# Fitting a nanobody to the loops of thioredoxin

How does a binder grip a surface made largely of loops, where a bulky tryptophan and aliphatic side chains sit among charges and exposed backbone? Covering the nonpolar groups is generally favorable, but polar groups that lose their water need new partners. This is the problem that the target, thioredoxin, poses for a nanobody.

The structures and binding changes described here come from a computational model that assesses predicted interfaces, not from measurements.

Target sequence: MPILQVVDSSFEAEVIKSDRIVLVDFWAHWCGPCRMIAPVVNEIANEYQNVIKVVKVDTDSNPAIAAEYGIRSIPTIMIFKNGTRVDTVIGAVPKSTLINTLDKYL

Starting nanobody: EVQLVESGGGLVQAGGSLRLSCAASGFTVSTNPMGWYRQAPGKQRVVVASILDWGDTYYPDSVKGRFTISRDNAKNTVYLQMNSLKPEDTAVYYCAKLDYRSYFRRHWGQGTQVTVSS

This is the structural model for those sequences.
Amino acid sequence: MPILQVVDSSFEAEVIKSDRIVLVDFWAHWCGPCRMIAPVVNEIANEYQNVIKVVKVDTDSNPAIAAEYGIRSIPTIMIFKNGTRVDTVIGAVPKSTLINTLDKYL
Amino acid sequence: EVQLVESGGGLVQAGGSLRLSCAASGFTVSTNPMGWYRQAPGKQRVVVASILDWGDTYYPDSVKGRFTISRDNAKNTVYLQMNSLKPEDTAVYYCAKLDYRSYFRRHWGQGTQVTVSS
Repeated sequence: MPILQVVDSSFEAEVIKSDRIVLVDFWAHWCGPCRMIAPVVNEIANEYQNVIKVVKVDTDSNPAIAAEYGIRSIPTIMIFKNGTRVDTVIGAVPKSTLINTLDKYL
Repeated sequence: EVQLVESGGGLVQAGGSLRLSCAASGFTVSTNPMGWYRQAPGKQRVVVASILDWGDTYYPDSVKGRFTISRDNAKNTVYLQMNSLKPEDTAVYYCAKLDYRSYFRRHWGQGTQVTVSS
């Protein structure tokens, strides 16, 4: 199942107004570590498909969202609950780190 | 100190071509991801091309097939070849040194204006 690419115009509907917990992957095409974490994010999306929503934001194409949430490095994973950012994970981390972080809010 | 100087902008008719240059100093273009971005009045600065340190390229759909990013390592220079230009390509074009660990904006050039007349 492909992960939804979210843009500046759809972020509110897809992330803020979601009644599920949303895992947001901030990335860019030129980012080597972003490519390394992409399979891990896909695995989580499949494993948690009935529990959470997983989306990606290309920071090069959507600079307004990146600026709003203060993205300083990529990849950055943010967890949203009830329209509010509740956690942030910086860098290409192991799957267990993402799952442990995510489980805090389930 | 990282410095980037864009040149080659100008006024061109729709359907025309332009080649932008980005002269880099303080680092080696061949070993760093590089990008071209543009900003139209009142709009955000967005990517139009990027090239990874190992040579892979990316283009958004709006310019794919019309724009080509390339490097001349001997001149430490990055180029953007723009073909089949449209009025909607009118913007200030910026060259960037990209680093996933820091804001890509910290390594911007001053920009070069491209104006495409209908």

Numbering runs sequentially along each chain rather than following an antibody scheme. Each variant is built on the parent sequence, the best design so far. Residues belong to the nanobody unless identified as the target's.

## CDR3 beside target Ile71

The first variant is Tyr103Gln/Arg105Trp, in the third binding loop, CDR3. Tyr103 rests against target Ile71, while Arg105 has no steady partner. Predicted binding is weaker. Trp105 reaches target Trp30, Thr59 and Ile74, but Gln103 only grazes target Arg72, so lost packing at 103 may outweigh the gain.

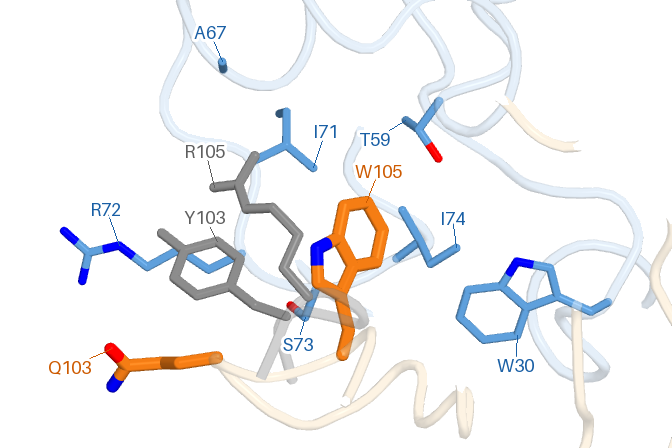
Tyr103Gln/Arg105Trp near target Trp30, Ile71 and Arg72, with old side chains gray, new ones orange and target residues blue. Here and below, any dashes link polar atoms that lie close in one sampled model; the text goes by what most predictions agree on, which may be fewer bonds.

Tyr103Ile changes that same neighbor of target Ile71 on its own. The modelled interaction gets stronger, and this becomes the parent sequence. Ile103 nestles among target Thr59, Ile71, Arg72 and Ile74, forming a backbone hydrogen bond with that arginine. A compact, branched hydrocarbon probably fits this patch better than a ring.

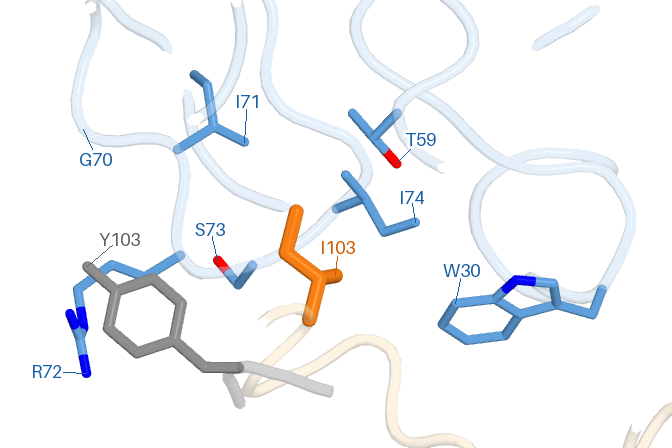
Tyr103Ile among target Thr59, Ile71, Arg72 and Ile74.

## Around target Trp30

Tyr58Trp/Tyr100Arg replaces two aromatics. Tyr58, in CDR2, touches target His29. Tyr100, in CDR3, lies against target Trp30, Cys31, Pro33 and Ile74, with a backbone hydrogen bond to the last. The predicted effect is strongly negative. Neither new residue can be placed reliably, though arginine's charge plausibly suits this nonpolar patch poorly.

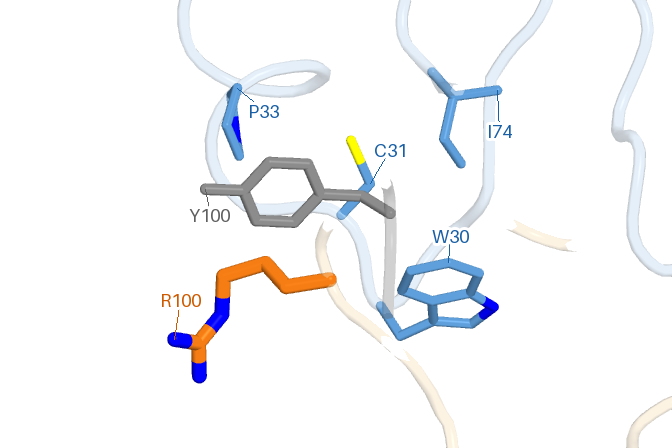
Tyr100Arg with target Trp30, Cys31, Pro33 and Ile74.

In Leu98Trp/Ile103Val, the leucine that leans on target Trp30 grows, while the isoleucine beside target Ile71 and Ile74 shrinks. This is expected to reduce affinity greatly. The resulting geometry is uncertain, so crowding at 98 and looser packing at 103 are only possibilities.

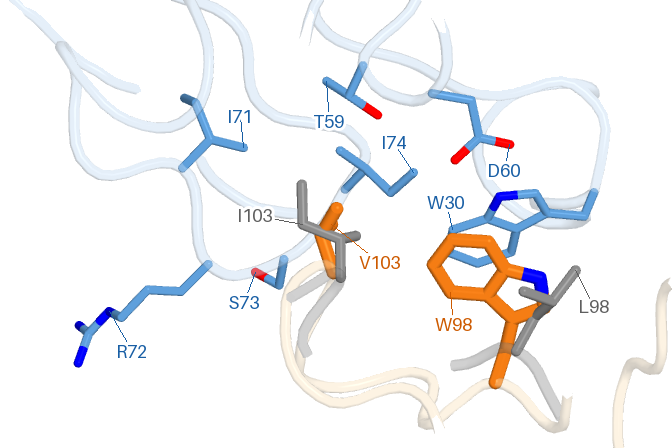
Leu98Trp/Ile103Val near target Trp30, Ile71 and Ile74.

Tyr100Val alone removes the ring spanning target Trp30, Cys31, Pro33 and Ile74. Predicted binding is much weaker. Valine keeps the backbone hydrogen bond and most of those neighbors but falls short of target Pro33, suggesting that the ring's reach matters.

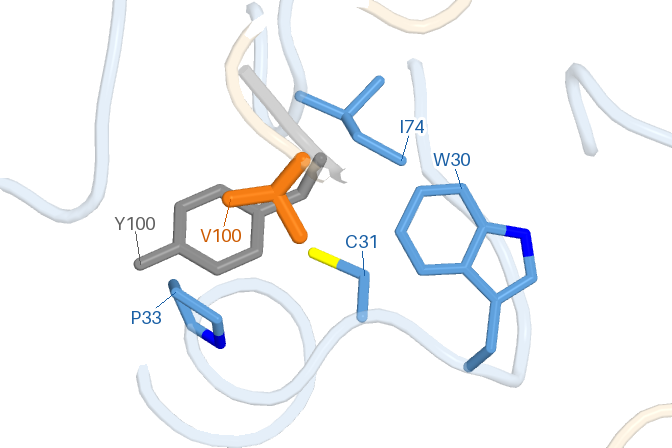
Tyr100Val beside target Trp30, Cys31, Pro33 and Ile74.

Pro33Leu/Ser102Asp alters the nanobody's own Pro33, a CDR1 contact with target Trp30, and a serine whose backbone bonds to that of target Arg72. The modelled interaction gets weaker. Leu33 still meets the tryptophan and Asp102 gains a salt bridge to the arginine, while Phe104 leaves target Ala66. These contacts do not clearly explain the decline.

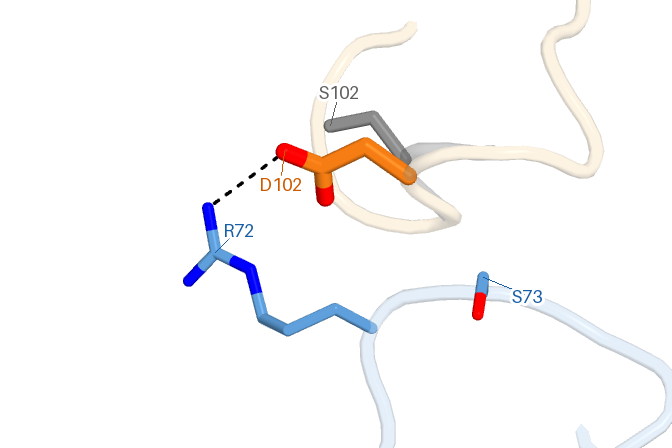
Ser102Asp beside target Arg72 and Ser73.

Leu98Gly/Phe104Gly removes the side chains touching target Trp30 and target Ala66 and Ala67, respectively. A large reduction in affinity is expected. Both glycines merely brush the target, and Tyr100 loses target Cys31. Lost packing and a floppier loop could both contribute.

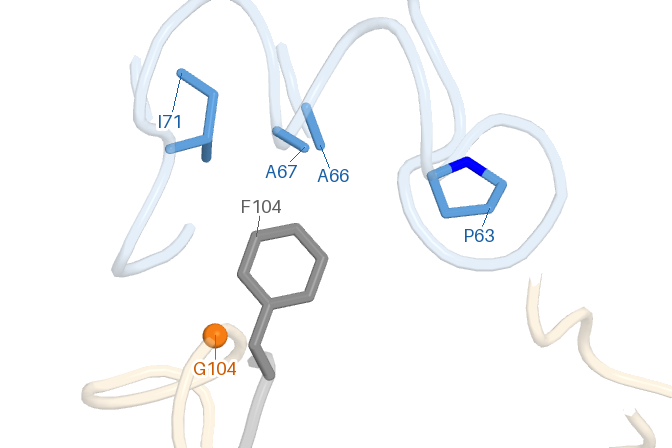
Phe104Gly near target Pro63, Ala66, Ala67 and Ile71.

With Leu98His/Tyr100Pro, two neighbors of target Trp30 change together. The modelled interaction gets far weaker. Both new residues still touch the tryptophan, and the backbone bond to target Ile74 survives. However, Pro100 lacks tyrosine's packing against target Cys31, Pro33 and Ile74, which is probably part of the cost.

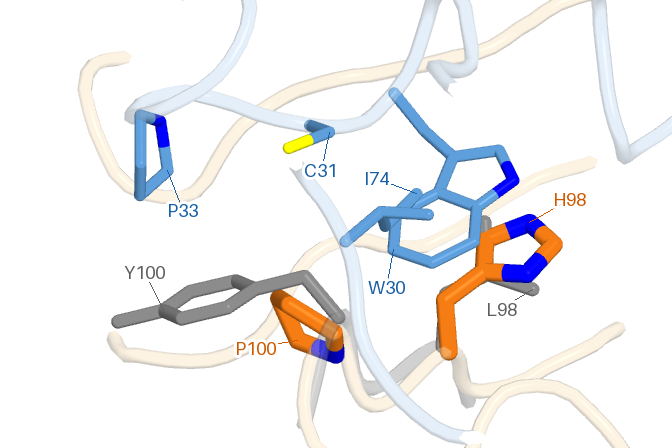
Leu98His/Tyr100Pro with target Trp30, Cys31, Pro33 and Ile74.

Tyr58Gly/Tyr100Val takes one ring from beside target His29 and another from beside target Trp30 and Pro33. Predicted binding is again much weaker, and no dependable arrangement emerges. Valine at 100 is already costly alone, so the glycine's share is unclear.

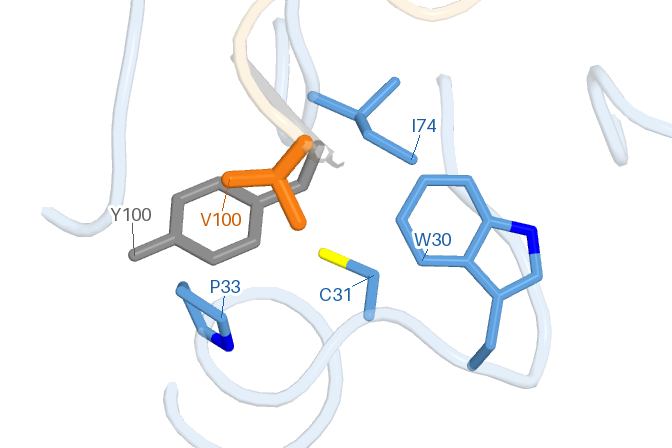
Tyr100Val near target Trp30, Cys31, Pro33 and Ile74.

## CDR2 and the flanks of CDR3

Leu52Ile/Arg105Asp reshapes a CDR2 contact with target Trp30 and Arg35 and reverses the charge of an unengaged CDR3 residue. The pair is expected to enhance affinity, and both join Ile103 in the parent sequence. Ile52 adds target Gly32 to its neighbors, Ile103 gains target Ser73, and Asp105 finds no lasting partner. Closer packing or a better charge balance could be responsible.

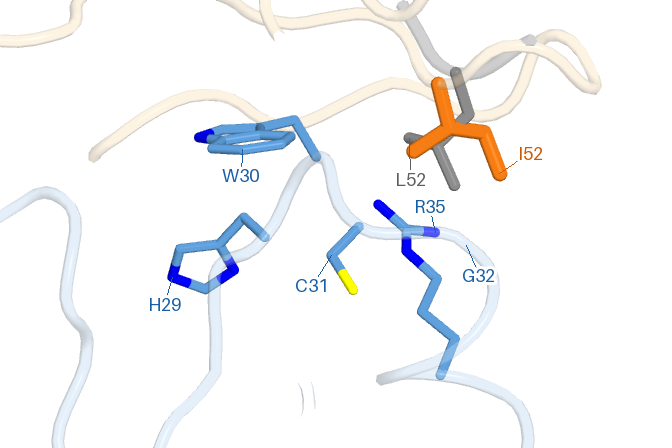
Leu52Ile beside target Trp30, Gly32 and Arg35.

Phe104Glu puts an acid in place of the ring now lying on target Pro63, Ala66 and Ala67. Predicted binding is essentially unchanged, so the parent sequence stays. Glu104 makes no persistent contact, which suggests that the ring's packing adds little.

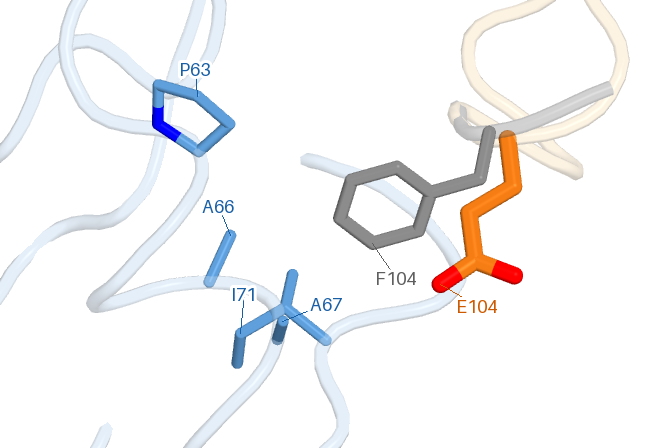
Phe104Glu near target Pro63, Ala66 and Ala67.

Tyr100Thr brings a small polar side chain to the position covering target Trp30, Cys31, Pro33 and Ile74. The predicted effect is negative. Like valine, threonine preserves the backbone bond but misses target Pro33. A hydroxyl apparently cannot stand in for the ring.

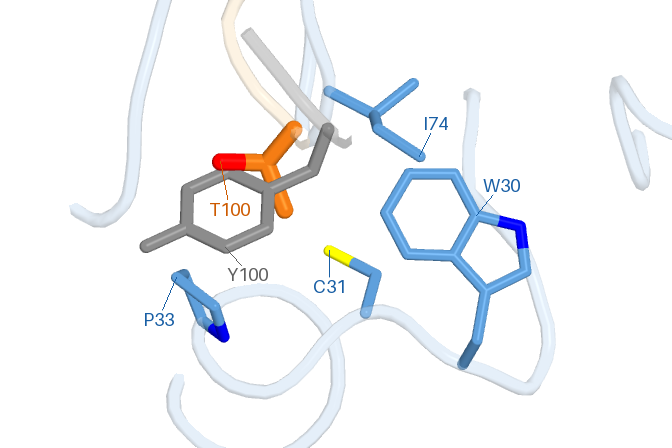
Tyr100Thr with target Trp30, Cys31, Pro33 and Ile74.

Trp54Phe/Asp99Phe changes a tryptophan resting on target Gly32 and Met36 and an aspartate that skims target Trp30. The modelled interaction gets much weaker. Phe54 loses steady contact, and Phe99 engages no more than aspartate does. The smaller ring at 54 may fall short, though losing the aspartate could also unsettle CDR3.

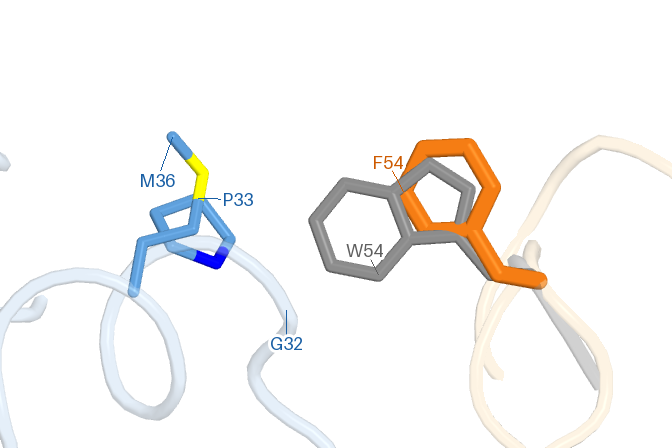
Trp54Phe beside target Gly32, Pro33 and Met36.

Leu98Tyr/Ser102Arg enlarges the leucine against target Trp30 and a serine now only glancing target Arg72. This is expected to reduce affinity. Tyr98 keeps the tryptophan contact and Arg102 forms a backbone bond with target Arg72, but Tyr100 loses its packing against target Ile74. The added bulk may shift the loop, or the neighboring arginines may repel.

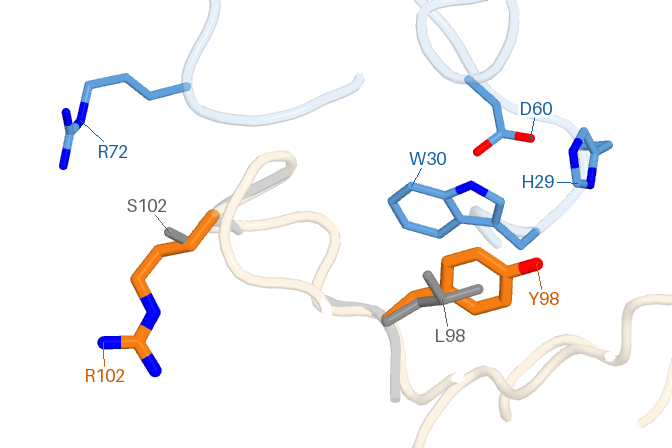
Leu98Tyr/Ser102Arg with target His29, Trp30, Asp60 and Arg72.

Ile52Phe/Phe104Val adds a ring where isoleucine meets target Trp30, Gly32 and Arg35, and removes one from target Pro63, Ala66 and Ala67. Predicted binding is stronger, and both replacements enter the parent sequence. Phe52 lies against target His29 and Trp30, Val104 meets target Arg72, and Trp54 gains target Arg35, although Asp56 loses its salt bridge to that residue. Aromatic packing at 52 is a plausible reason, but neither replacement is tested alone.

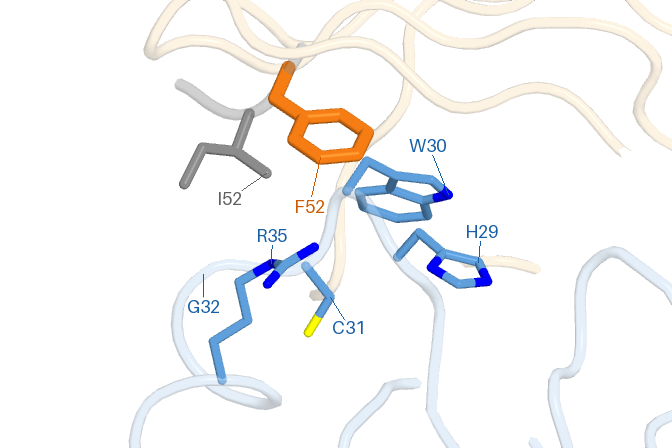
Ile52Phe near target His29, Trp30, Gly32 and Arg35.

Leu98Ile/Arg106Tyr moves the branch of a side chain touching target Trp30 and replaces an arginine paired with target Asp60. The predicted effect is sharply negative. Ile98 retains its contact, but Tyr106 offers a hydrogen bond in place of the salt bridge. The parent's bridge from Asp105 to target Arg72 also disappears, as does Ile103's contact with target Trp30. Lost charge pairing probably contributes.

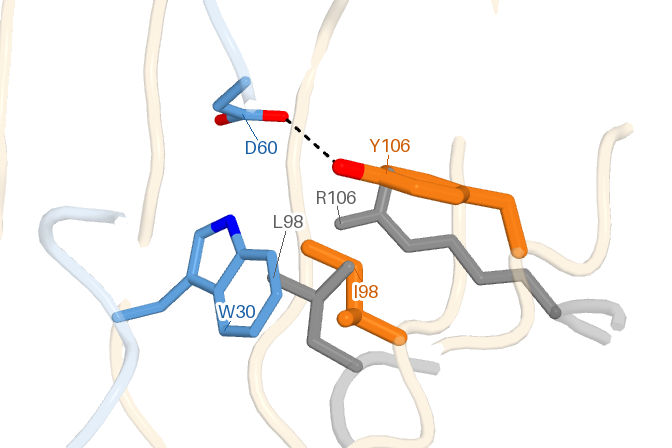
Leu98Ile/Arg106Tyr beside target Trp30 and Asp60.

## The whole interface

The best design overall carries Leu52Phe/Tyr103Ile/Phe104Val/Arg105Asp, and its predicted binding is far stronger than that of the starting nanobody.

Final sequence: EVQLVESGGGLVQAGGSLRLSCAASGFTVSTNPMGWYRQAPGKQRVVVASIFDWGDTYYPDSVKGRFTISRDNAKNTVYLQMNSLKPEDTAVYYCAKLDYRSIVDRHWGQGTQVTVSS

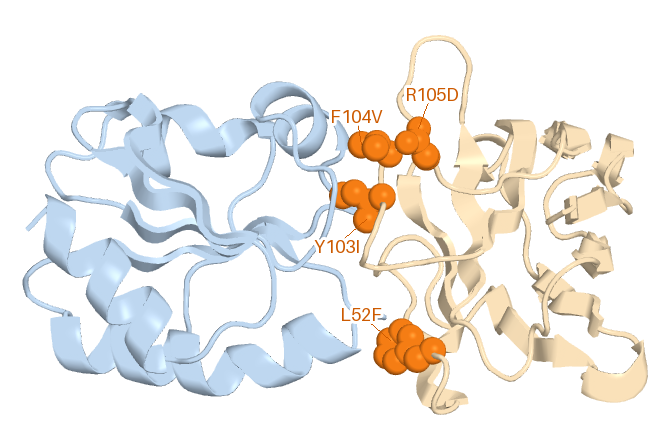
The final complex, with the target pale blue, the nanobody pale orange and side chains that differ from the start as orange spheres.

The predictions favor a binder that surrounds target Trp30 with nonpolar surface, here from its own Pro33, Phe52, Leu98, Tyr100 and Ile103. The clearest preferences are for tyrosine at 100, long enough to reach target Pro33, and compact isoleucine at 103. These two also form backbone hydrogen bonds with target Ile74 and Arg72, respectively.

Around that center, the favored design keeps aromatics at 54 and 58 and matches charges, Asp105 with target Arg72 and Arg106 with target Asp60. Framework residues Tyr37, Gln44, Val46 and Val47 extend the interface over target Asp60, Pro63 and Ala64. Position 104 does not appear to need a ring.

The predictions argue against shrinking Tyr100. On the less direct evidence of paired replacements, they also discourage changing Leu98, Trp54 or Arg106, or putting glycines into CDR3.